Sequence changes in a minibinder against the Rho termination factor N-terminal domain

The target is the N-terminal domain of Rho termination factor from Marinomonas.

Target sequence: MTTYTKSQLSSLNEEELIQIGADEYNLELDDSMSKTALVEEIWASIKASIKASKENEKDAKESLDSTPADKKEKVKITIAKGGENDPDYVTPAINGRVWQIKRGVEVEVPKFVARHIQKLTQTVYKPVQDSSGKVIGKKAEEVARFNVQTNF

Starting binder sequence: SPDIRYYDINAVKSLEELEELIAMLRREIRYLERHPDSEANREHLRELKRILRRAKRKYREIAAS

Co-folded model of the target and the binder:
């Protein structure tokens, strides 16, 4: 397995990118995607693999495990309700598996799913004002997307 | 239970289940496309899109058989 830089990926043609994505990263890519989109998908997989190996090797291993999700160790979580405009469900997706988890009630999920939800972030914007109160820009801040109550 | 649903694209066998999955994925993708500003959200969006492509392909294959 060859570790590619983003620059190296950008120098490859679409057929090579599709083949690399399929062979090395189990990606289903096709020729309807732009070259830029192909590179971004493969690069995201490379970064995710490195990050997972350093911080969440056990959780990443469990997410790639072929064992049915209903047989994995489960934990109880409650995901706090969002605002009026937020969806009533949280929809984590991991390696071809998708959950739809109702907010505001206690549910049982595999532990790796709970950890995945805890790591999701969102960007919030705060106005930047000068001394006169005039808005001169916005400041982006990343915060946890969901408030997940757990006992683990 | 109605409090939690689970789909595995490798195991889905019915057109009805695929229709439900496709509708759910499209709704979540549209929501995230308005908010694609964190790396975690971009990664989530990419995975949802991969699953949607597989679900559409599987739907066509089953519908044609």
């Amino acid at each position: 397995m060859t570790t590619y830089t983003k620059s190296q990926l950008s120098s490859l043609n679409e057929e090579e990118l599709i083949q690399i994505g399929a062979d090395e990263y189990n990606l289903e890519l096709d020729d309807s995607m732009s070259k830029t989109a192909l590179v971004e998908e493969i690069w995201a997989s490379i970064k995710a693999s490195i990050k997972a190996s350093k911080e969440n090797e056990k959780d990443a291993k469990e997410s790639l495990d072929s064992t049915p999700a209903d047989k994995k160790e489960k934990v109880k979580i409650t995901i706090a309700k969002g605002g009026e405009n937020d969806p009533d469900y949280v929809t984590p997706a991991i390696n071809g598996r998708v959950w739809q988890i109702k907010r505001g009630v206690e549910v049982e999920v595999p532990k790796f799913v709970a950890r995945h939800i805890q790591k999701l972030t969102q960007t919030v914007y705060k106005p930047v004002q000068d001394s006169s109160g005039k808005v001169i820009g916005k400041k982006a801040e990343e915060v946890a997307r969901f408030n997940v109550q757990t006992n683990f | 239970s109605p409090d939690i649903r689970y789909y595995d694209i490798n195991a889905v066998k019915s057109l009805e289940e695929l229709e439900e999955l496709i509708a759910m994925l499209r709704r979540e993708i549209r929501y995230l496309e308005r908010h694609p500003d964190s790396e975690a959200n971009r990664e989530h969006l990419r995975e949802l899109k991969r699953i949607l492509r597989r679900a559409k392909r599987k739907y066509r294959e089953i519908a044609a058989s």

All structures and outcomes here are computed predictions, not laboratory measurements.

Q: In trial 1, binder E47, in the second helix, rests against target A93 and hydrogen bonds to the backbone of N95 and G96. Is E47I predicted to damage binding?

A: No, predicted binding is stable. Isoleucine cannot make those hydrogen bonds and only grazes A93. Binder H44 gains a hydrogen bond to target T91, while several other contacts lapse. The glutamate's bonds appear dispensable, and the starting binder remains the parent sequence.

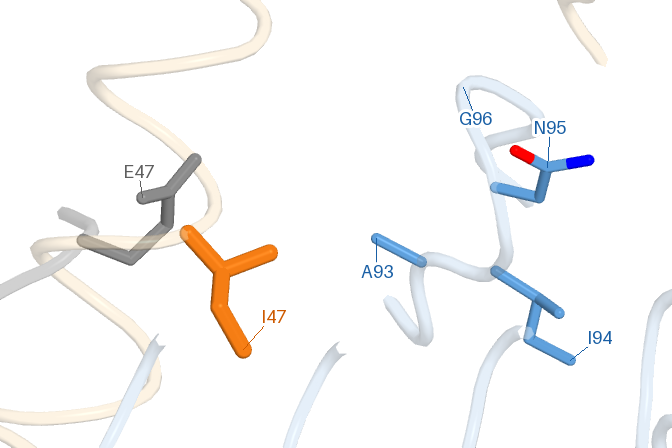
E47I near target A93, N95 and G96, with the old side chain gray, the new one orange and target residues blue. Throughout, dashed lines are the polar contacts of just the one model drawn; a bond that most other predictions lack is treated as absent in the text.

Q: In trial 2, binder R53, in the second helix, has no lasting target contact. Following R53Q, how does modelled binding compare with that of the parent sequence?

A: It is comparable. Glutamine also makes no lasting contact, which probably explains why losing the charge matters little.

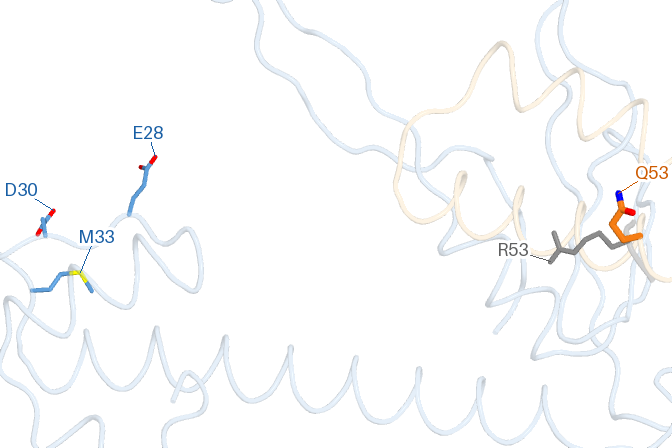
R53Q with target E28, D30 and M33.

Q: In trial 3, binder L21, in the first helix, lies against target V98. Binder H44, in the second, touches target P92 and hydrogen bonds to the T91 backbone. What does L21S/H44E do to predicted affinity?

A: It reduces it sharply. S21 loses V98, and binder I9 leaves target G96, although E44 hydrogen bonds to target H116 and the A93 backbone. A small polar serine may leave the hydrophobic V98 poorly covered, but either replacement could be responsible. Both are discarded.

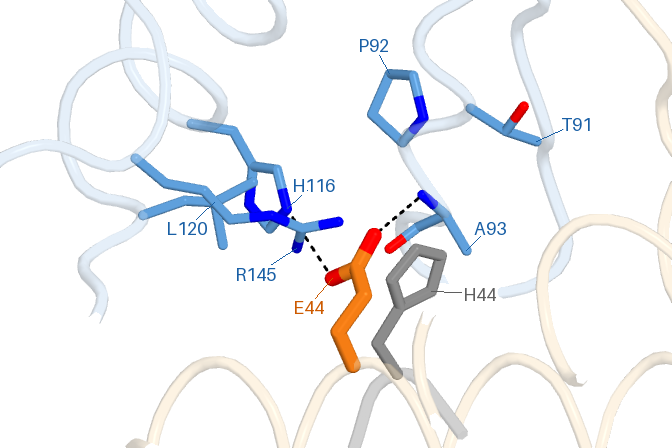
H44E with target T91, P92, A93 and H116.

Q: In trial 4, binder I4, on the strand, touches target I101, and H44 again meets target T91 and P92. Which is predicted to bind more tightly, I4V/H44F or the parent sequence?

A: The parent sequence, by a wide margin. V4 contacts target V107 and V109 instead, while F44 only brushes target T91 and R145. A bulky ring unable to hydrogen bond may fit poorly here, though the shorter valine could also contribute.

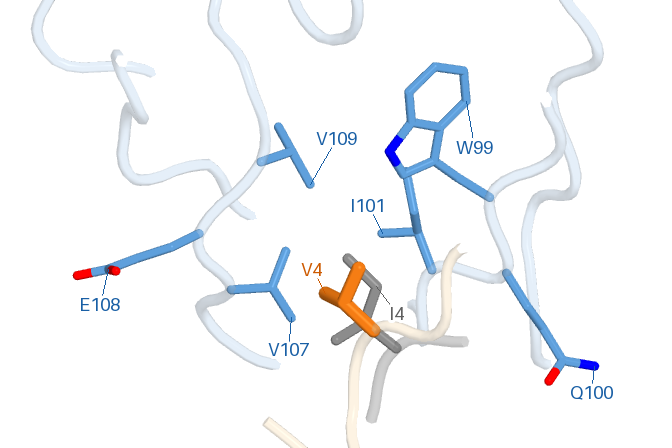
I4V with target I101, V107 and V109.

Q: In trial 5, binder D3, just before the strand, pairs its backbone with target K102 and touches V105. Binder Y6, on the strand, lies against target A69, R97 and W99. Does D3A/Y6F harm predicted binding?

A: No, it holds steady. A3 loses V105 but keeps the backbone bond, which needs no particular side chain. F6 retains all the tyrosine's partners, suggesting that the hydroxyl adds little. The parent sequence stays.

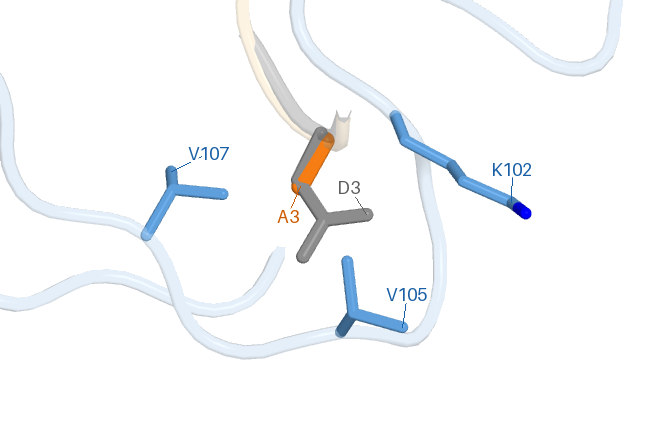
D3A with target K102, V105 and V107.

Q: In trial 6, binder D37, in the loop between the helices, touches target T123, while H44 contacts target T91 and P92. After D37R/H44P, how does computed binding compare with that of the parent sequence?

A: It is much the same. R37 hardly reaches T123, and P44 settles against target L120. Histidine is therefore not essential in this model. Compact proline may fit where glutamate and phenylalanine do not, or the accompanying replacements may have caused the earlier losses.

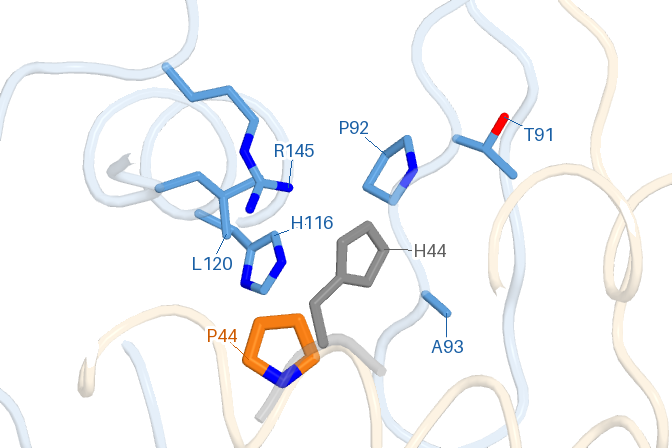
H44P with target T91, P92 and L120.

Q: In trial 7, binder Y6 contacts target A69, R97 and W99, and binder N41, in the second helix, hydrogen bonds to target R145. What effect is Y6F/N41Q expected to have on affinity?

A: Essentially none. F6 again preserves the packing. Q41 only skims R145, and binder E28 loses its salt bridge to that arginine, so neither polar link seems critical.

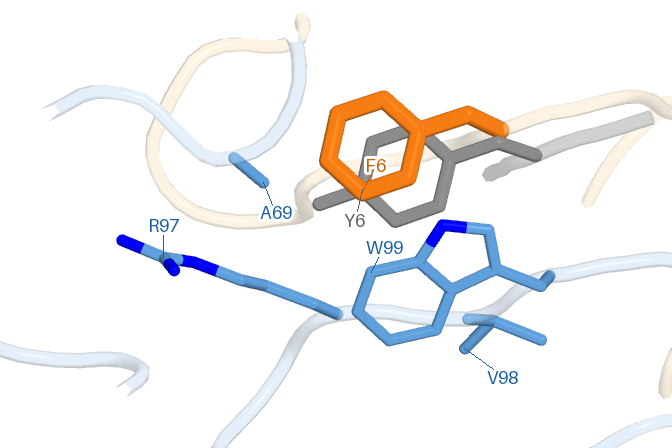
Y6F with target A69, R97 and W99.

Q: In trial 8, binder D3 meets target K102 and V105, while binder A40, in the second helix, lightly touches target K119, L120 and T121. Does the model favor D3R/A40L or the parent sequence for binding?

A: Neither; they look equivalent. R3 keeps both contacts and adds a hydrogen bond to the target E106 backbone, and L40 leans on K119. These additions bring no evident benefit, and position 3 seems to accept either charge.

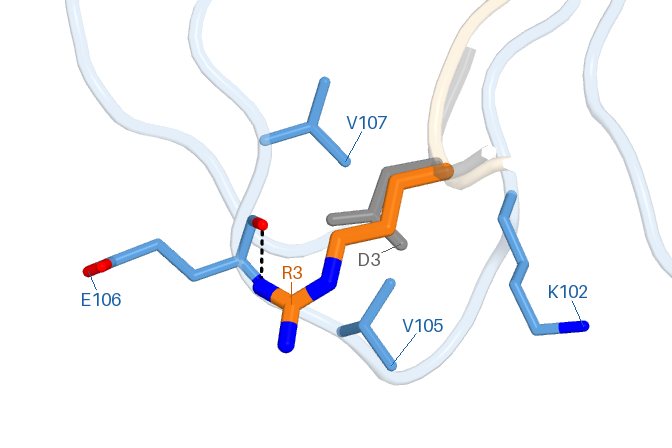
D3R with target K102, V105 and E106.

Q: In trial 9, binder R5 pairs its backbone with target Q100, and Y6 covers target A69, R97 and W99. Is R5A/Y6S predicted to weaken binding?

A: Yes, predicted binding suffers. A5 keeps the backbone bond. S6 still touches R97 and W99 and hydrogen bonds to R97, but loses A69. Contacts with target T91, T121 and R145 also lapse. Serine probably covers this patch too thinly, although R5A may share the blame. The pair is dropped.

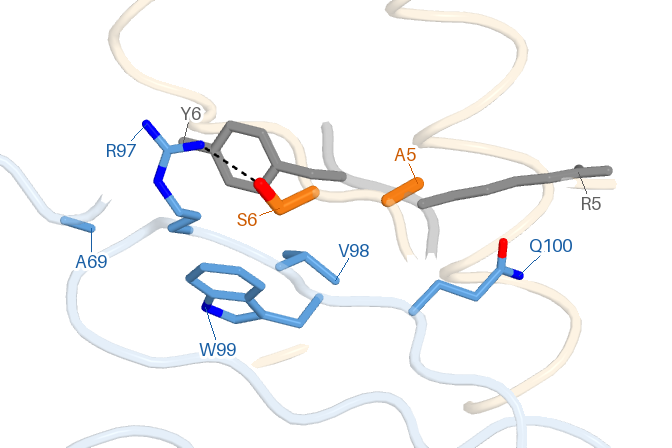
R5A/Y6S with target A69, R97, W99 and Q100.

Q: In trial 10, binder Y6 has the same partners, and binder L32, in the first helix, grazes target R145. Following Y6L/L32Q, how does modelled binding compare with that of the parent sequence?

A: It is similar. L6 keeps R97 and W99 without A69, suggesting that hydrophobic bulk can stand in for a ring. Q32 hydrogen bonds to R145 as binder E28 loses its salt bridge there, perhaps an even exchange.

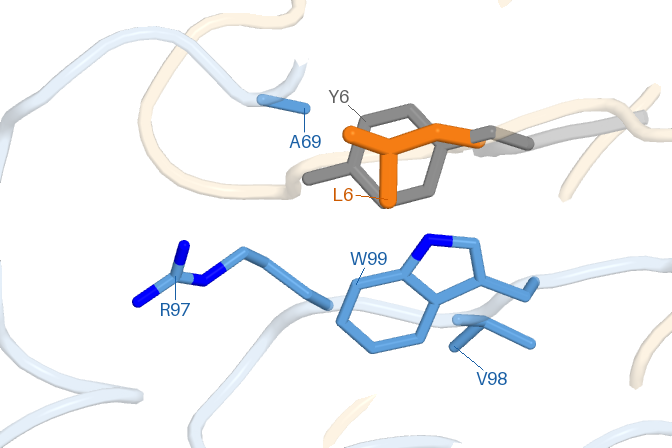
Y6L with target A69, R97 and W99.

Q: In trial 11, binder D37 touches target T123, and its loop neighbor S38 hydrogen bonds to target T121. What does D37N/S38D do to computed affinity?

A: It leaves it about where it was. N37 has no lasting contact, while D38 meets target Q122 and hydrogen bonds to the T123 backbone. Binder D8 gains a salt bridge to target R97, and binder E28 loses its own to R145. The loop seems able to trade polar partners.

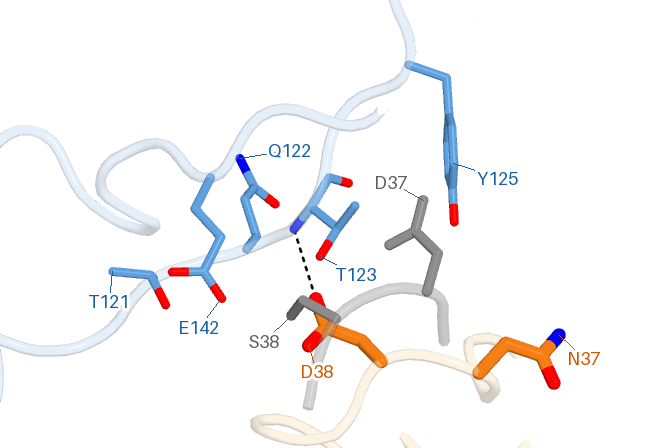
D37N/S38D with target T121, Q122 and T123.

Q: In trial 12, binder D3 bonds to the target K102 backbone and touches V105. Which should bind more tightly in the model, D3M or the parent sequence?

A: They come out level. Methionine keeps both contacts, so a hydrophobic side chain beside V105 apparently offers no advantage.

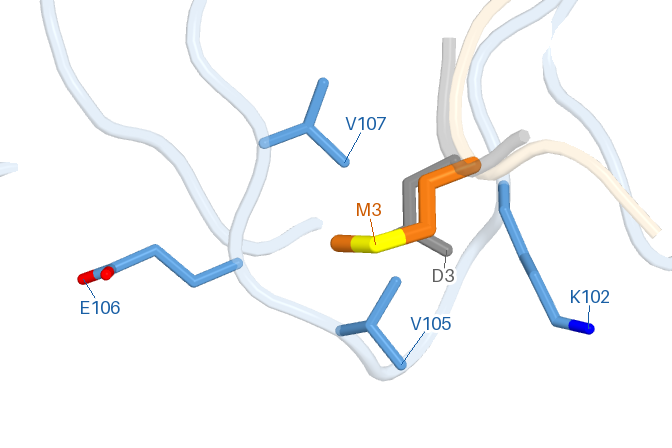
D3M with target K102 and V105.

Q: In trial 13, binder Y31, in the first helix, rests on target P87, while binder R46, in the second, has no lasting target contact. Does Y31V/R46K impair predicted binding?

A: No, it is stable. The smaller V31 scarcely reaches P87, and K46 remains unengaged. The P87 contact probably contributes little. The parent sequence is still the starting binder.

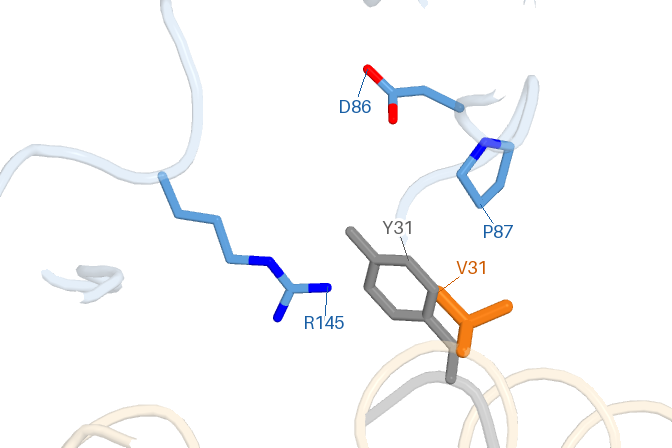
Y31V with target D86, P87 and R145.

Q: In trial 14, binder R54, in the second helix, just brushes target G96. After R54W, how does predicted binding compare with that of the parent sequence?

A: It is better, and R54W becomes the parent sequence. Tryptophan makes no lasting target contact, so its own contacts do not explain the gain. The binder shifts: its A40, N41 and H44 now lie against target K119, T121 and H116, respectively, while its first helix gives up contacts with target P87, T91 and V98. The benefit may come from this reseating.

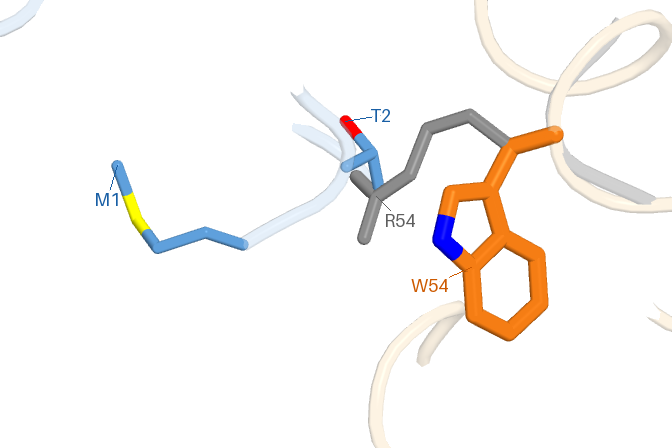
R54W with target M1 and T2, with the old binder laid onto the new pose.

Q: In trial 15, binder D3 contacts target K102 and V105, and L32 lightly touches target R145. What does adding D3E/L32Y do to predicted affinity?

A: It raises it, and both replacements join R54W in the parent sequence. E3 keeps the aspartate's contacts. Y32 packs against target L120 and hydrogen bonds to R145, as a ring tipped with a hydroxyl can. Binder Y31 also bonds to R145, while binder E28 exchanges that arginine for target T91. Binder D37 moves near the like-charged target E142. Tyrosine seems the likelier source of the gain, since glutamine here reached R145 without L120 and brought no benefit, but neither replacement is tested alone.

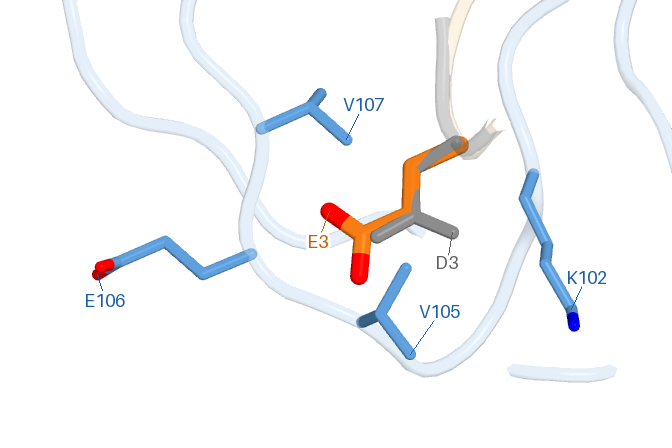
D3E with target K102, V105 and E106.

Q: In trial 16, binder E3 meets target K102 and V105, and binder D8, on the strand, lies against target R97. Which is predicted to bind more tightly, E3A/D8E or the parent sequence?

A: The parent sequence, by far. A3 keeps its backbone bond but loses V105. E8 forms a salt bridge with R97, yet binder Y6, I9 and E28 lose target A69, G96 and T91, respectively. Alanine was tolerated at position 3 earlier, so the longer E8 may be disturbing the strand. That is uncertain, because the parent sequence has since changed.

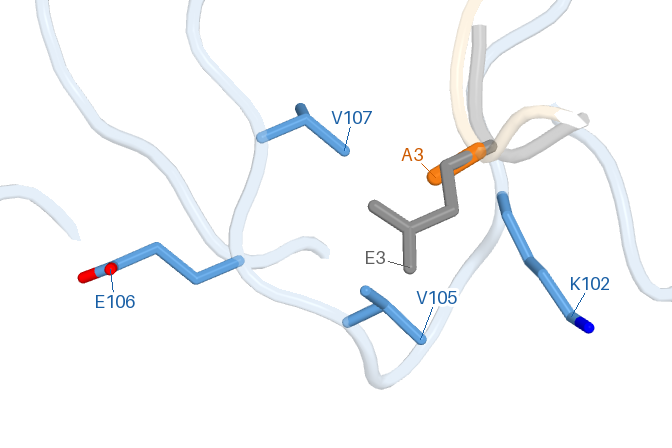
E3A with target K102, V105 and E106.

The best design carries D3E/L32Y/R54W and is predicted to bind better than the starting binder. In its confidently modelled interface, the second helix also reaches the target's N-terminal region: binder W54 rests on target Y4, and binder R53 forms salt bridges with target D23 and E24.

Final binder sequence: SPEIRYYDINAVKSLEELEELIAMLRREIRYYERHPDSEANREHLRELKRILRWAKRKYREIAAS

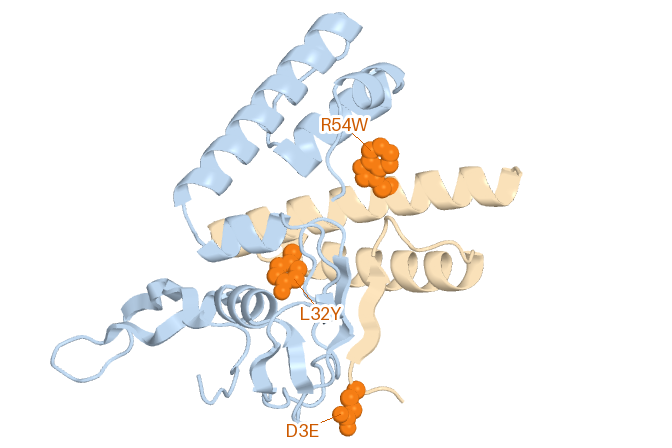
The whole final complex, with the target pale blue, the binder pale orange and side chains that differ from the start as orange spheres.

The predictions favor a binder whose positions 3, 5, 7 and 9 pair through the backbone with target K102, Q100, V98 and G96. Position 3 accepts varied side chains, while position 6 appears to need an aromatic or sizeable hydrophobic one against target R97 and W99. On the helices, the models favor keeping leucine at 21 against target V98, with tyrosine at 32 bridging target L120 and R145, and tryptophan at 54. Histidine suits position 44, beside target P92 and H116, though proline is tolerated in the starting binder.

The combinations to avoid are L21S/H44E, I4V/H44F, R5A/Y6S and E3A/D8E, with the blame within each unresolved. An added hydrogen bond or salt bridge is no guarantee of better predicted binding, especially when nearby packing is lost.